# Shaping a minibinder for a Planctomycetota amidohydrolase

The target is an amidohydrolase from Planctomycetota.

Target sequence: MVEANDVERRITEELAHAWMVRTFVKHSPEAEDFPELMQVVRTIFDCSRAIEAREGNPEAMVAMLKKKLSKLRRAAEQFREDAPKASTHTNFVQAVISLDACIASLGRLAEVEIANLADSMGSADATPS

Starting binder sequence: NEEEEEAEGAAFGLSDEEEEERLTKNAQILLDVIANNPGEMSEEQRQFVLEGIAEFAKKNEDIARIYEAFLAAQ

A model of the two together, with the target as the first chain:
Amino acid sequence: MVEANDVERRITEELAHAWMVRTFVKHSPEAEDFPELMQVVRTIFDCSRAIEAREGNPEAMVAMLKKKLSKLRRAAEQFREDAPKASTHTNFVQAVISLDACIASLGRLAEVEIANLADSMGSADATPS
Amino acid sequence: NEEEEEAEGAAFGLSDEEEEERLTKNAQILLDVIANNPGEMSEEQRQFVLEGIAEFAKKNEDIARIYEAFLAAQ
Repeated sequence: MVEANDVERRITEELAHAWMVRTFVKHSPEAEDFPELMQVVRTIFDCSRAIEAREGNPEAMVAMLKKKLSKLRRAAEQFREDAPKASTHTNFVQAVISLDACIASLGRLAEVEIANLADSMGSADATPS
Repeated sequence: NEEEEEAEGAAFGLSDEEEEERLTKNAQILLDVIANNPGEMSEEQRQFVLEGIAEFAKKNEDIARIYEAFLAAQ
């Protein structure tokens, strides 16, 4: 079990990391010659916007992350296959490793049960004063 | 951006200014992790983030400022 604010923070940090990978790819010369790389750029943008629209509501943020996780996983898998075809530079190898780590962490965060938020709807003692 | 509430789409609808603002926000988040919660990143992730931010700083004044402030505080 993880605290609601900690889950939101962790998701935000992992999305920030994925955004950095997105930006690296989007501005790379390789993306001009290998437009399939833009698929991961597009997916990270779409998913990040959807999840971040729930900022301030950790339960909704986790729910949206759950809804987007399969798209994020497919994008990371596709990027892993495309990156070595588009570039031999070690910075693309590092980008793949970084995105894989982000997606694995997001997968864990999507499976976290937010006990405190679930309890806040029916809690006996958490509210009044 | 408002039409994007829960839906996908508009992936490249952001202006360059909106892209830069989002990049700056995310770069700051990651620099804060490195400074305050270093165990949340592997050394490999940290290296990618710092090298990426240094590269982005060449083209983006806001990122350059953030990165220089981070380096000065280390």

All structures and outcomes here are computed predictions rather than measurements, and real binding may differ.

## 1. F12M

Think of F12M, in the binder's first helix, as a neutral swap for predicted binding. The phenylalanine ring rests against target K26, M38, V41 and R42, whereas the more flexible methionine finds no lasting partner. Those ring contacts apparently contribute little, and the starting design remains the baseline.

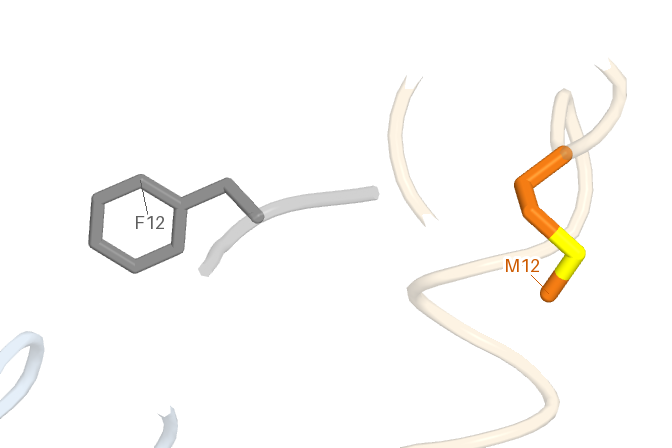
F12M with the old binder laid onto the new pose, the old side chain gray and the new one orange; target residues, blue in close-ups, are too distant to be drawn here. Here and below, any dashes link polar atoms that lie close in one sampled model; the text follows the consensus of the predictions, so the two can differ.

## 2. R22P

In the prediction, R22P in the binder's second helix appears to compromise binding. Proline keeps arginine's contact with target W19 but loses its salt bridge to target E52. The pose shifts, separating binder F12 from target V41 and binder F48 from target S98. Proline lacks the backbone NH that a helix uses for hydrogen bonding, so a disturbed helix is a plausible cause. The swap is dropped.

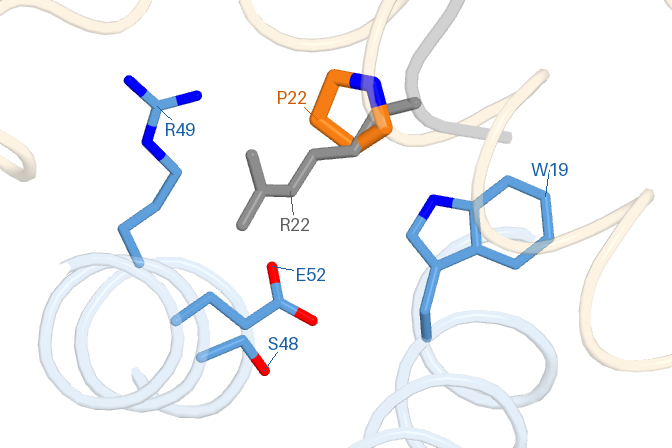
R22P with target W19, S48, R49 and E52.

## 3. Q45T

Q45T, in the binder's third helix, is expected to leave binding essentially unchanged. Glutamine spans target H17 and A101, while the shorter threonine reaches only H17. The extra reach seems dispensable, and the baseline stays.

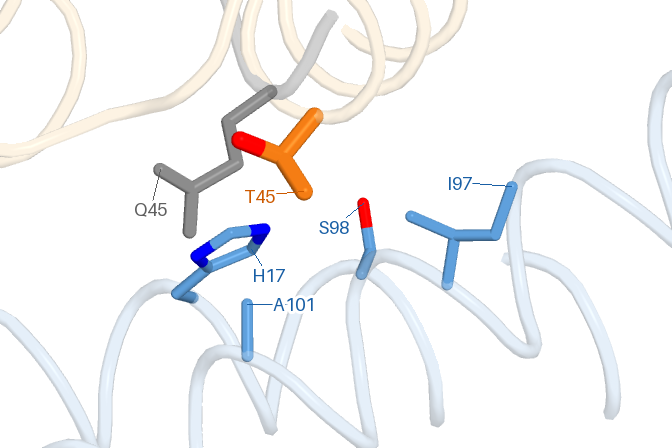
Q45T with target H17, I97, S98 and A101.

## 4. E44R

Per the model, binding after E44R moves neither up nor down from the baseline. Either side chain at this third-helix position only grazes target I97, which has no charge to respond to the reversal. The pose shifts, bringing binder R22 against the like-charged target R49 and taking binder F12 off target V41, with no evident net effect. The swap is not kept.

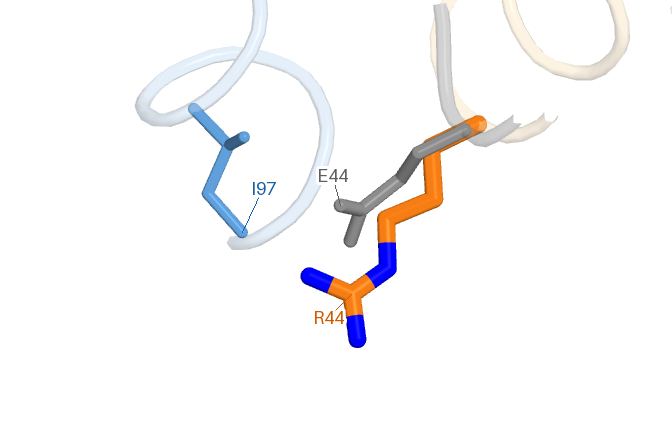
E44R beside target I97.

## 5. I29K

Think of I29K, in the second helix, as making little difference to modelled binding. Lysine preserves isoleucine's contacts with target E13 and A16 and adds target T12, while binder F12 loses target V41. The hydrocarbon stem of lysine probably stands in for isoleucine, but its charged tip forms no salt bridge with E13. The baseline keeps isoleucine.

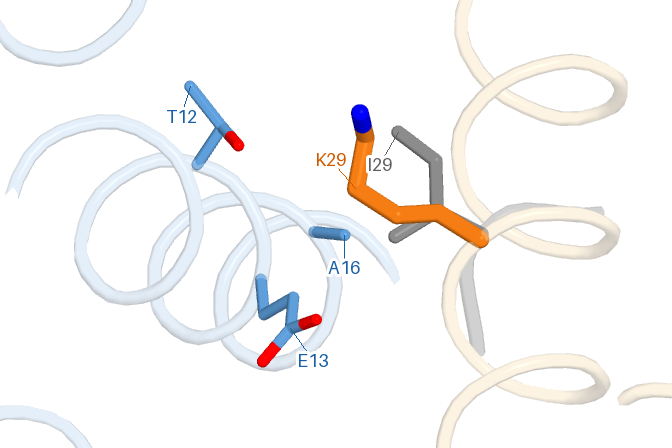
I29K with target T12, E13 and A16.

## 6. F48M

As computed, F48M in the third helix appears to impair binding. Phenylalanine nestles among target V21, F24, Q94, A95 and S98, bridging helical segments that are far apart in sequence. Methionine touches only target Q94 and I97. Both side chains are nonpolar, so this site probably rewards the breadth and rigidity of the ring as well as its hydrophobicity. Phenylalanine stays.

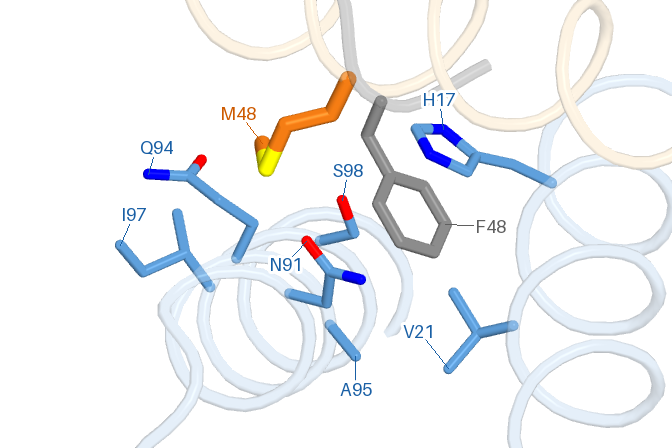
F48M among target H17, V21, N91, Q94, A95, I97 and S98.

## 7. A10G

A10G leaves predicted binding about where it was. Neither residue at this first-helix position holds a steady contact with the target, and elsewhere binder F12 slips off target V41. Glycine generally makes a helix less stable than alanine does, but no clear penalty shows here. The baseline is unchanged.

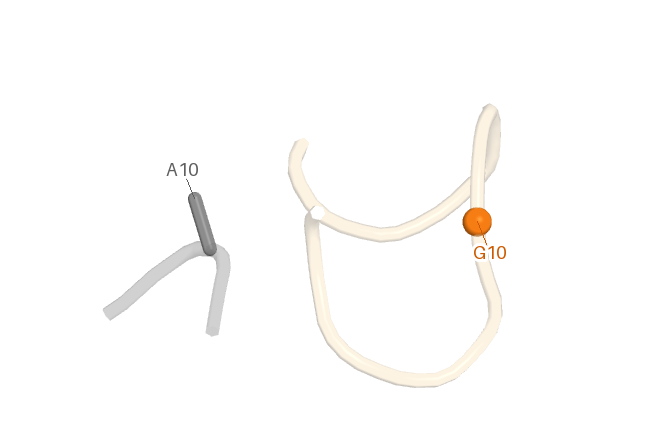
A10G with the old binder laid onto the new pose and no target residue near enough to draw.

## 8. E4D

Per the model, binding after E4D stays level with the baseline. Near the start of the first helix, glutamate brushes target R49 and the shorter aspartate brushes target K68. Neither forms a salt bridge, which may be why the length of the acid matters so little. Binder F12 again loses target V41, and the swap is set aside.

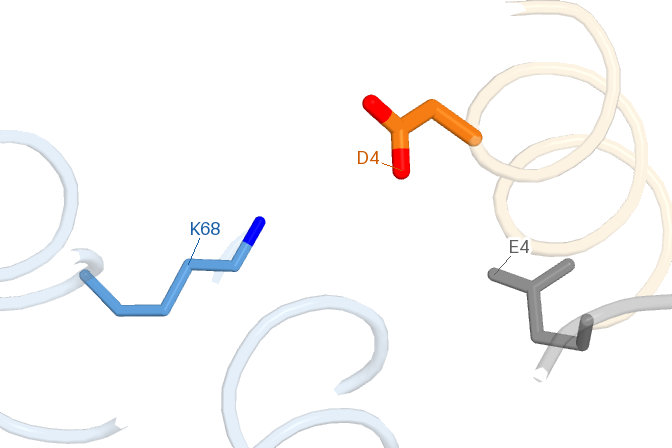
E4D near target K68, with the old binder laid onto the new pose.

## 9. L30I

Think of L30I, in the second helix, as neutral for expected binding. Leucine lies against target A16, H17 and M20; isoleucine, which branches closer to the backbone, gives up M20. The pose shifts so that binder V49 meets target M20 and binder Q45 hydrogen-bonds to target H17, while binder F12 leaves target M38 and V41. The gains and losses may roughly cancel. Leucine is retained.

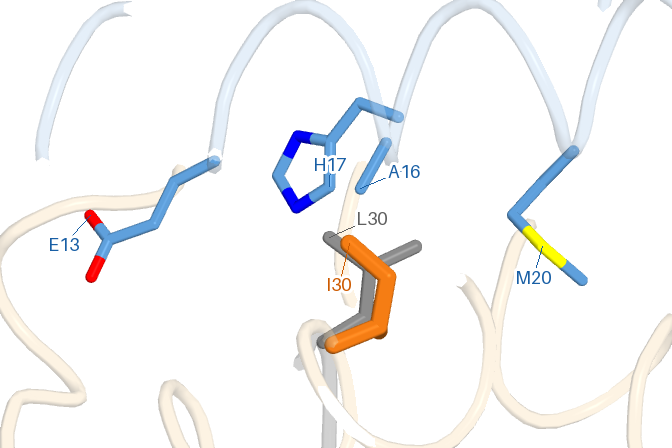
L30I with target E13, A16, H17 and M20.

## 10. G52Q

In the prediction, G52Q in the third helix appears to boost binding. Glycine has no side chain and makes no persistent contact, whereas glutamine reaches target M20 and F24. Binder Q45 also gains contact with target S98.

Although glutamine ends in a polar amide, its methylene groups can cover nonpolar surface, and they probably fill space that glycine leaves empty. Its greater preference for a helix may help too. The design with G52Q becomes the baseline.

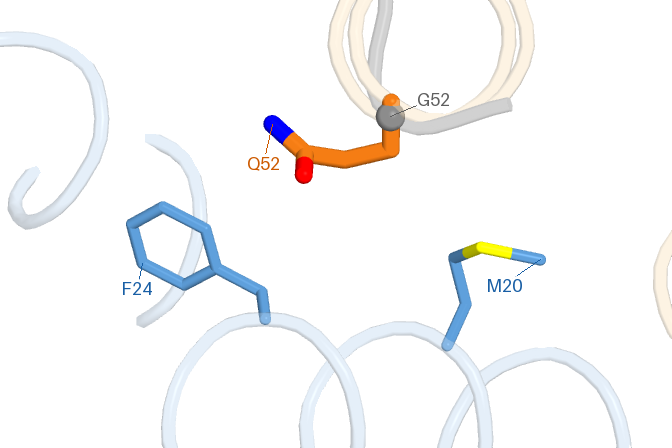
G52Q with target M20 and F24.

## 11. L30F

L30F greatly weakens predicted binding. Where leucine on the second helix meets target A16, H17 and M20, phenylalanine retains only H17. Binder Q52 also loses target M20, and a new hydrogen bond from binder Q45 to target H17 does not make up the difference.

Isoleucine at this position also gives up M20, yet is tolerated on the earlier baseline. The likely distinction is size and shape: the ring may be too bulky to let the helices sit closely together. The swap is rejected.

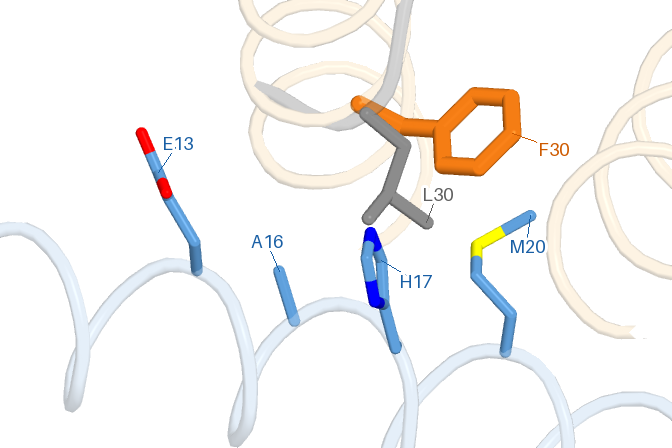
L30F with target E13, A16, H17 and M20.

## 12. M41Y

Per the model, binding after M41Y moves downward from the baseline. In the loop between the second and third helices, both residues touch target H17. The differences lie elsewhere: binder E40 loses its salt bridge to target R9 and its packing against R10, and approaches the like-charged target E14. Binder L23 leaves target M20, although binder E19 gains a salt bridge to target K26. The stiff ring may be accommodated at the expense of the loop's placement, and methionine stays.

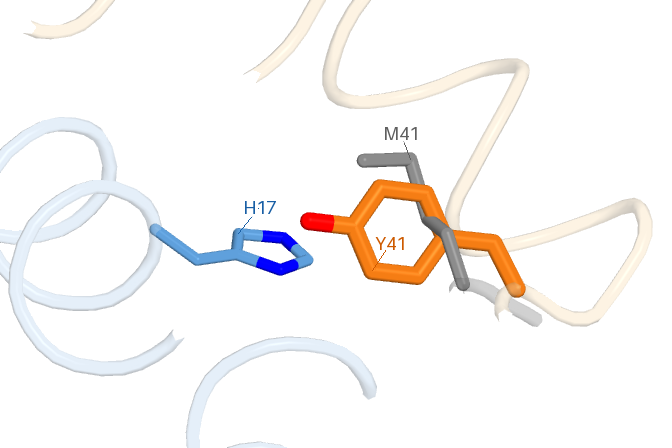
M41Y beside target H17.

## 13. E40W

Think of E40W, in the same loop, as a downgrade to predicted binding. In the baseline, glutamate pairs with target R9 and R10, despite lying near the negative target E13. Tryptophan leans against R10 but cannot form salt bridges. Binder M41 also loses target H17, and binder Q45 loses target A101. Lost charge pairing and poorer packing nearby probably outweigh any relief from repulsion. Glutamate is kept.

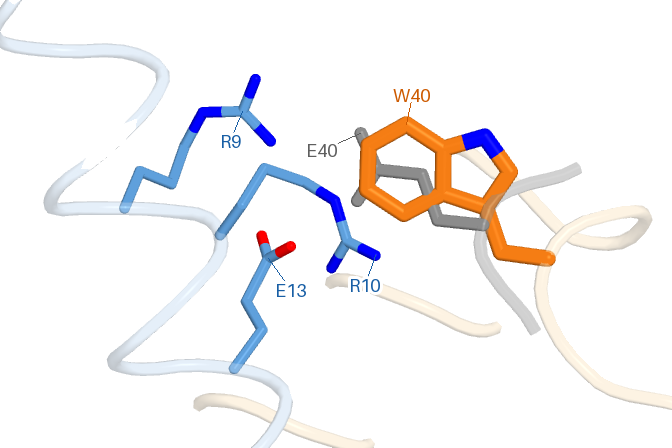
E40W with target R9, R10 and E13.

## 14. R22L

As computed, R22L in the binder's second helix appears to improve binding. Leucine stays against target W19 and gives up the salt bridge to target E52. Meanwhile binder E19 gains a salt bridge to target K26, and binder L14 loses contact with W19.

Proline at this position also keeps W19 and loses E52, with the opposite outcome, so the missing bridge alone is unlikely to explain proline's penalty. Leucine plausibly succeeds by supporting the helix while removing a positive charge near target R49. R22L joins G52Q in the baseline.

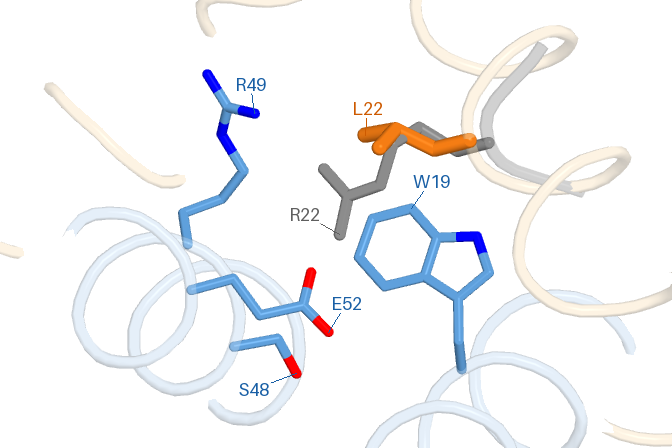
R22L with target W19, S48, R49 and E52.

## 15. L22F

L22F leaves modelled binding much the same. At this second-helix position, phenylalanine exchanges leucine's contact with target W19 for one with target R49. An aromatic face can lie favorably against arginine, so one contact may substitute for the other. The position seems to accept either uncharged side chain, and the baseline keeps leucine.

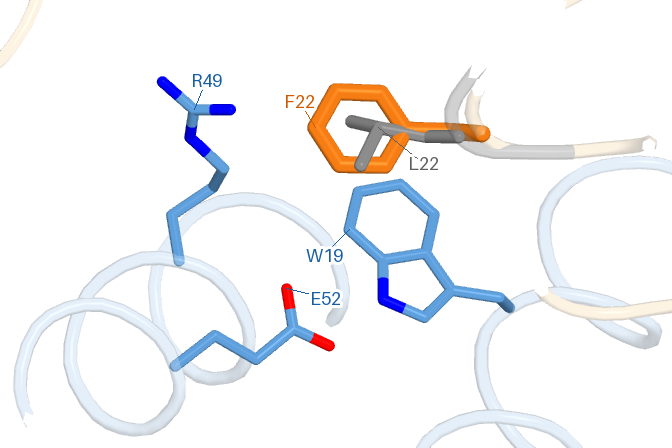
L22F with target W19, R49 and E52.

## 16. I53Y

Per the model, binding after I53Y falls below the baseline. Isoleucine on the third helix only skims target M20, and tyrosine makes fuller contact. However, binder L23 and F56 both lose M20, and binder F48 loses target V21. The larger ring seems to gain its contact by displacing its neighbors, a cost that a salt bridge gained between binder E40 and target R10 does not repay. The swap is discarded.

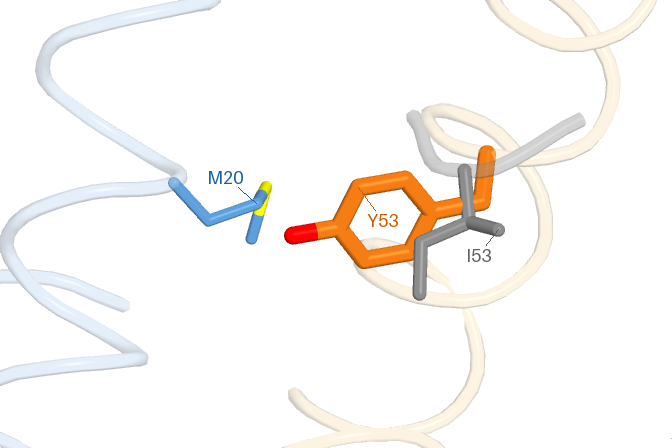
I53Y beside target M20.

## 17. A10P

Think of A10P, in the first helix, as a setback for expected binding. Alanine in this baseline lightly touches target F45 and D46, while proline has no stable contact. Glycine also lacks contacts here and is tolerated on the starting design, so distortion of the helix by proline is the likelier explanation. Alanine stays.

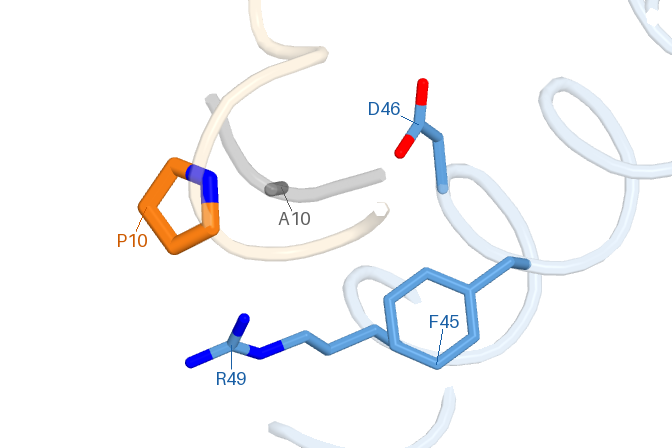
A10P with target F45, D46 and R49.

## 18. V33A

In the prediction, V33A in the second helix appears to be neutral. Alanine still reaches target E13, as valine does, and binder E40 gains a salt bridge to target R10. Valine's additional nonpolar bulk apparently offers little beside this charged residue. The baseline stands.

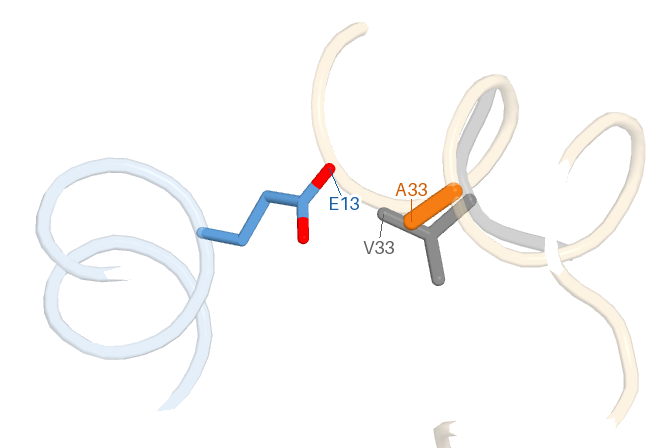
V33A beside target E13.

## 19. Q45G

Q45G leaves computed binding about unchanged. Glutamine on the third helix contacts target H17, S98 and A101 and hydrogen-bonds to the backbone of S98; glycine has only glancing contact with H17 and S98. Binder V49 now meets target H17 and binder F12 meets target K26, which may compensate. Along with the neutral threonine swap, this suggests that even a well-connected side chain can be dispensable. The swap is not adopted.

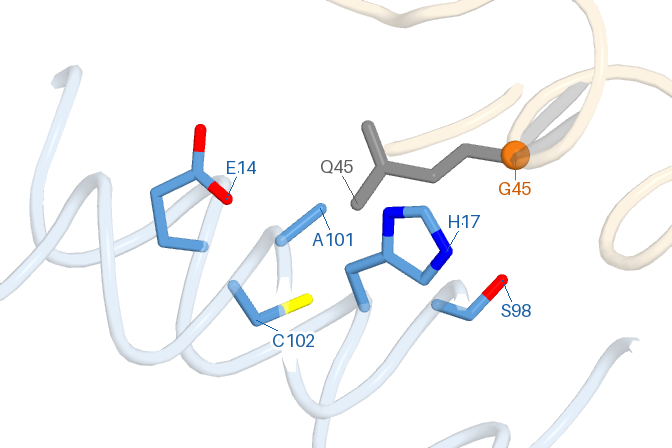
Q45G with target E14, H17, S98, A101 and C102.

## The final design and what the target wants

The best design carries G52Q and R22L. It is predicted to bind far better than the starting design, and its interface is modelled with confidence.

Final binder sequence: NEEEEEAEGAAFGLSDEEEEELLTKNAQILLDVIANNPGEMSEEQRQFVLEQIAEFAKKNEDIARIYEAFLAAQ

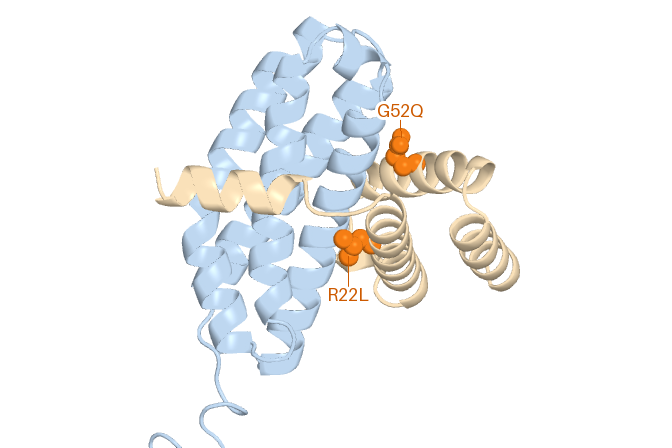
The whole final complex, with the target pale blue, the binder pale orange and the side chains changed by R22L and G52Q as orange spheres.

The predictions favor close, largely nonpolar packing along the target helix that carries A16, H17, W19, M20 and F24. On the binder, they favor an aromatic ring at position 48 and a leucine-sized aliphatic side chain at 30. Position 52 does better with glutamine, which reaches target F24, than with glycine. Position 22 prefers a nonpolar residue compatible with a helix, such as leucine or phenylalanine. Binder L23, N26 and F56 complete this surface, although no swap tests them.

Around that core, the modelled interface pairs opposite charges: binder E40 with target R9, binder E19 with target R22 and K26, and binder K25 with target E52. Of these binder positions only 40 is tested, and the acid fares better than tryptophan. Binder positions 4, 12, 29, 33, 44 and 45 tolerate the swaps tried without benefiting from them.

The predictions disfavor proline at helical binder positions 10 and 22, methionine in place of the ring at 48, and bulky aromatics at 40, 41, 53 and especially 30. They favor added bulk where it appears to fill an empty space while leaving the neighboring contacts intact.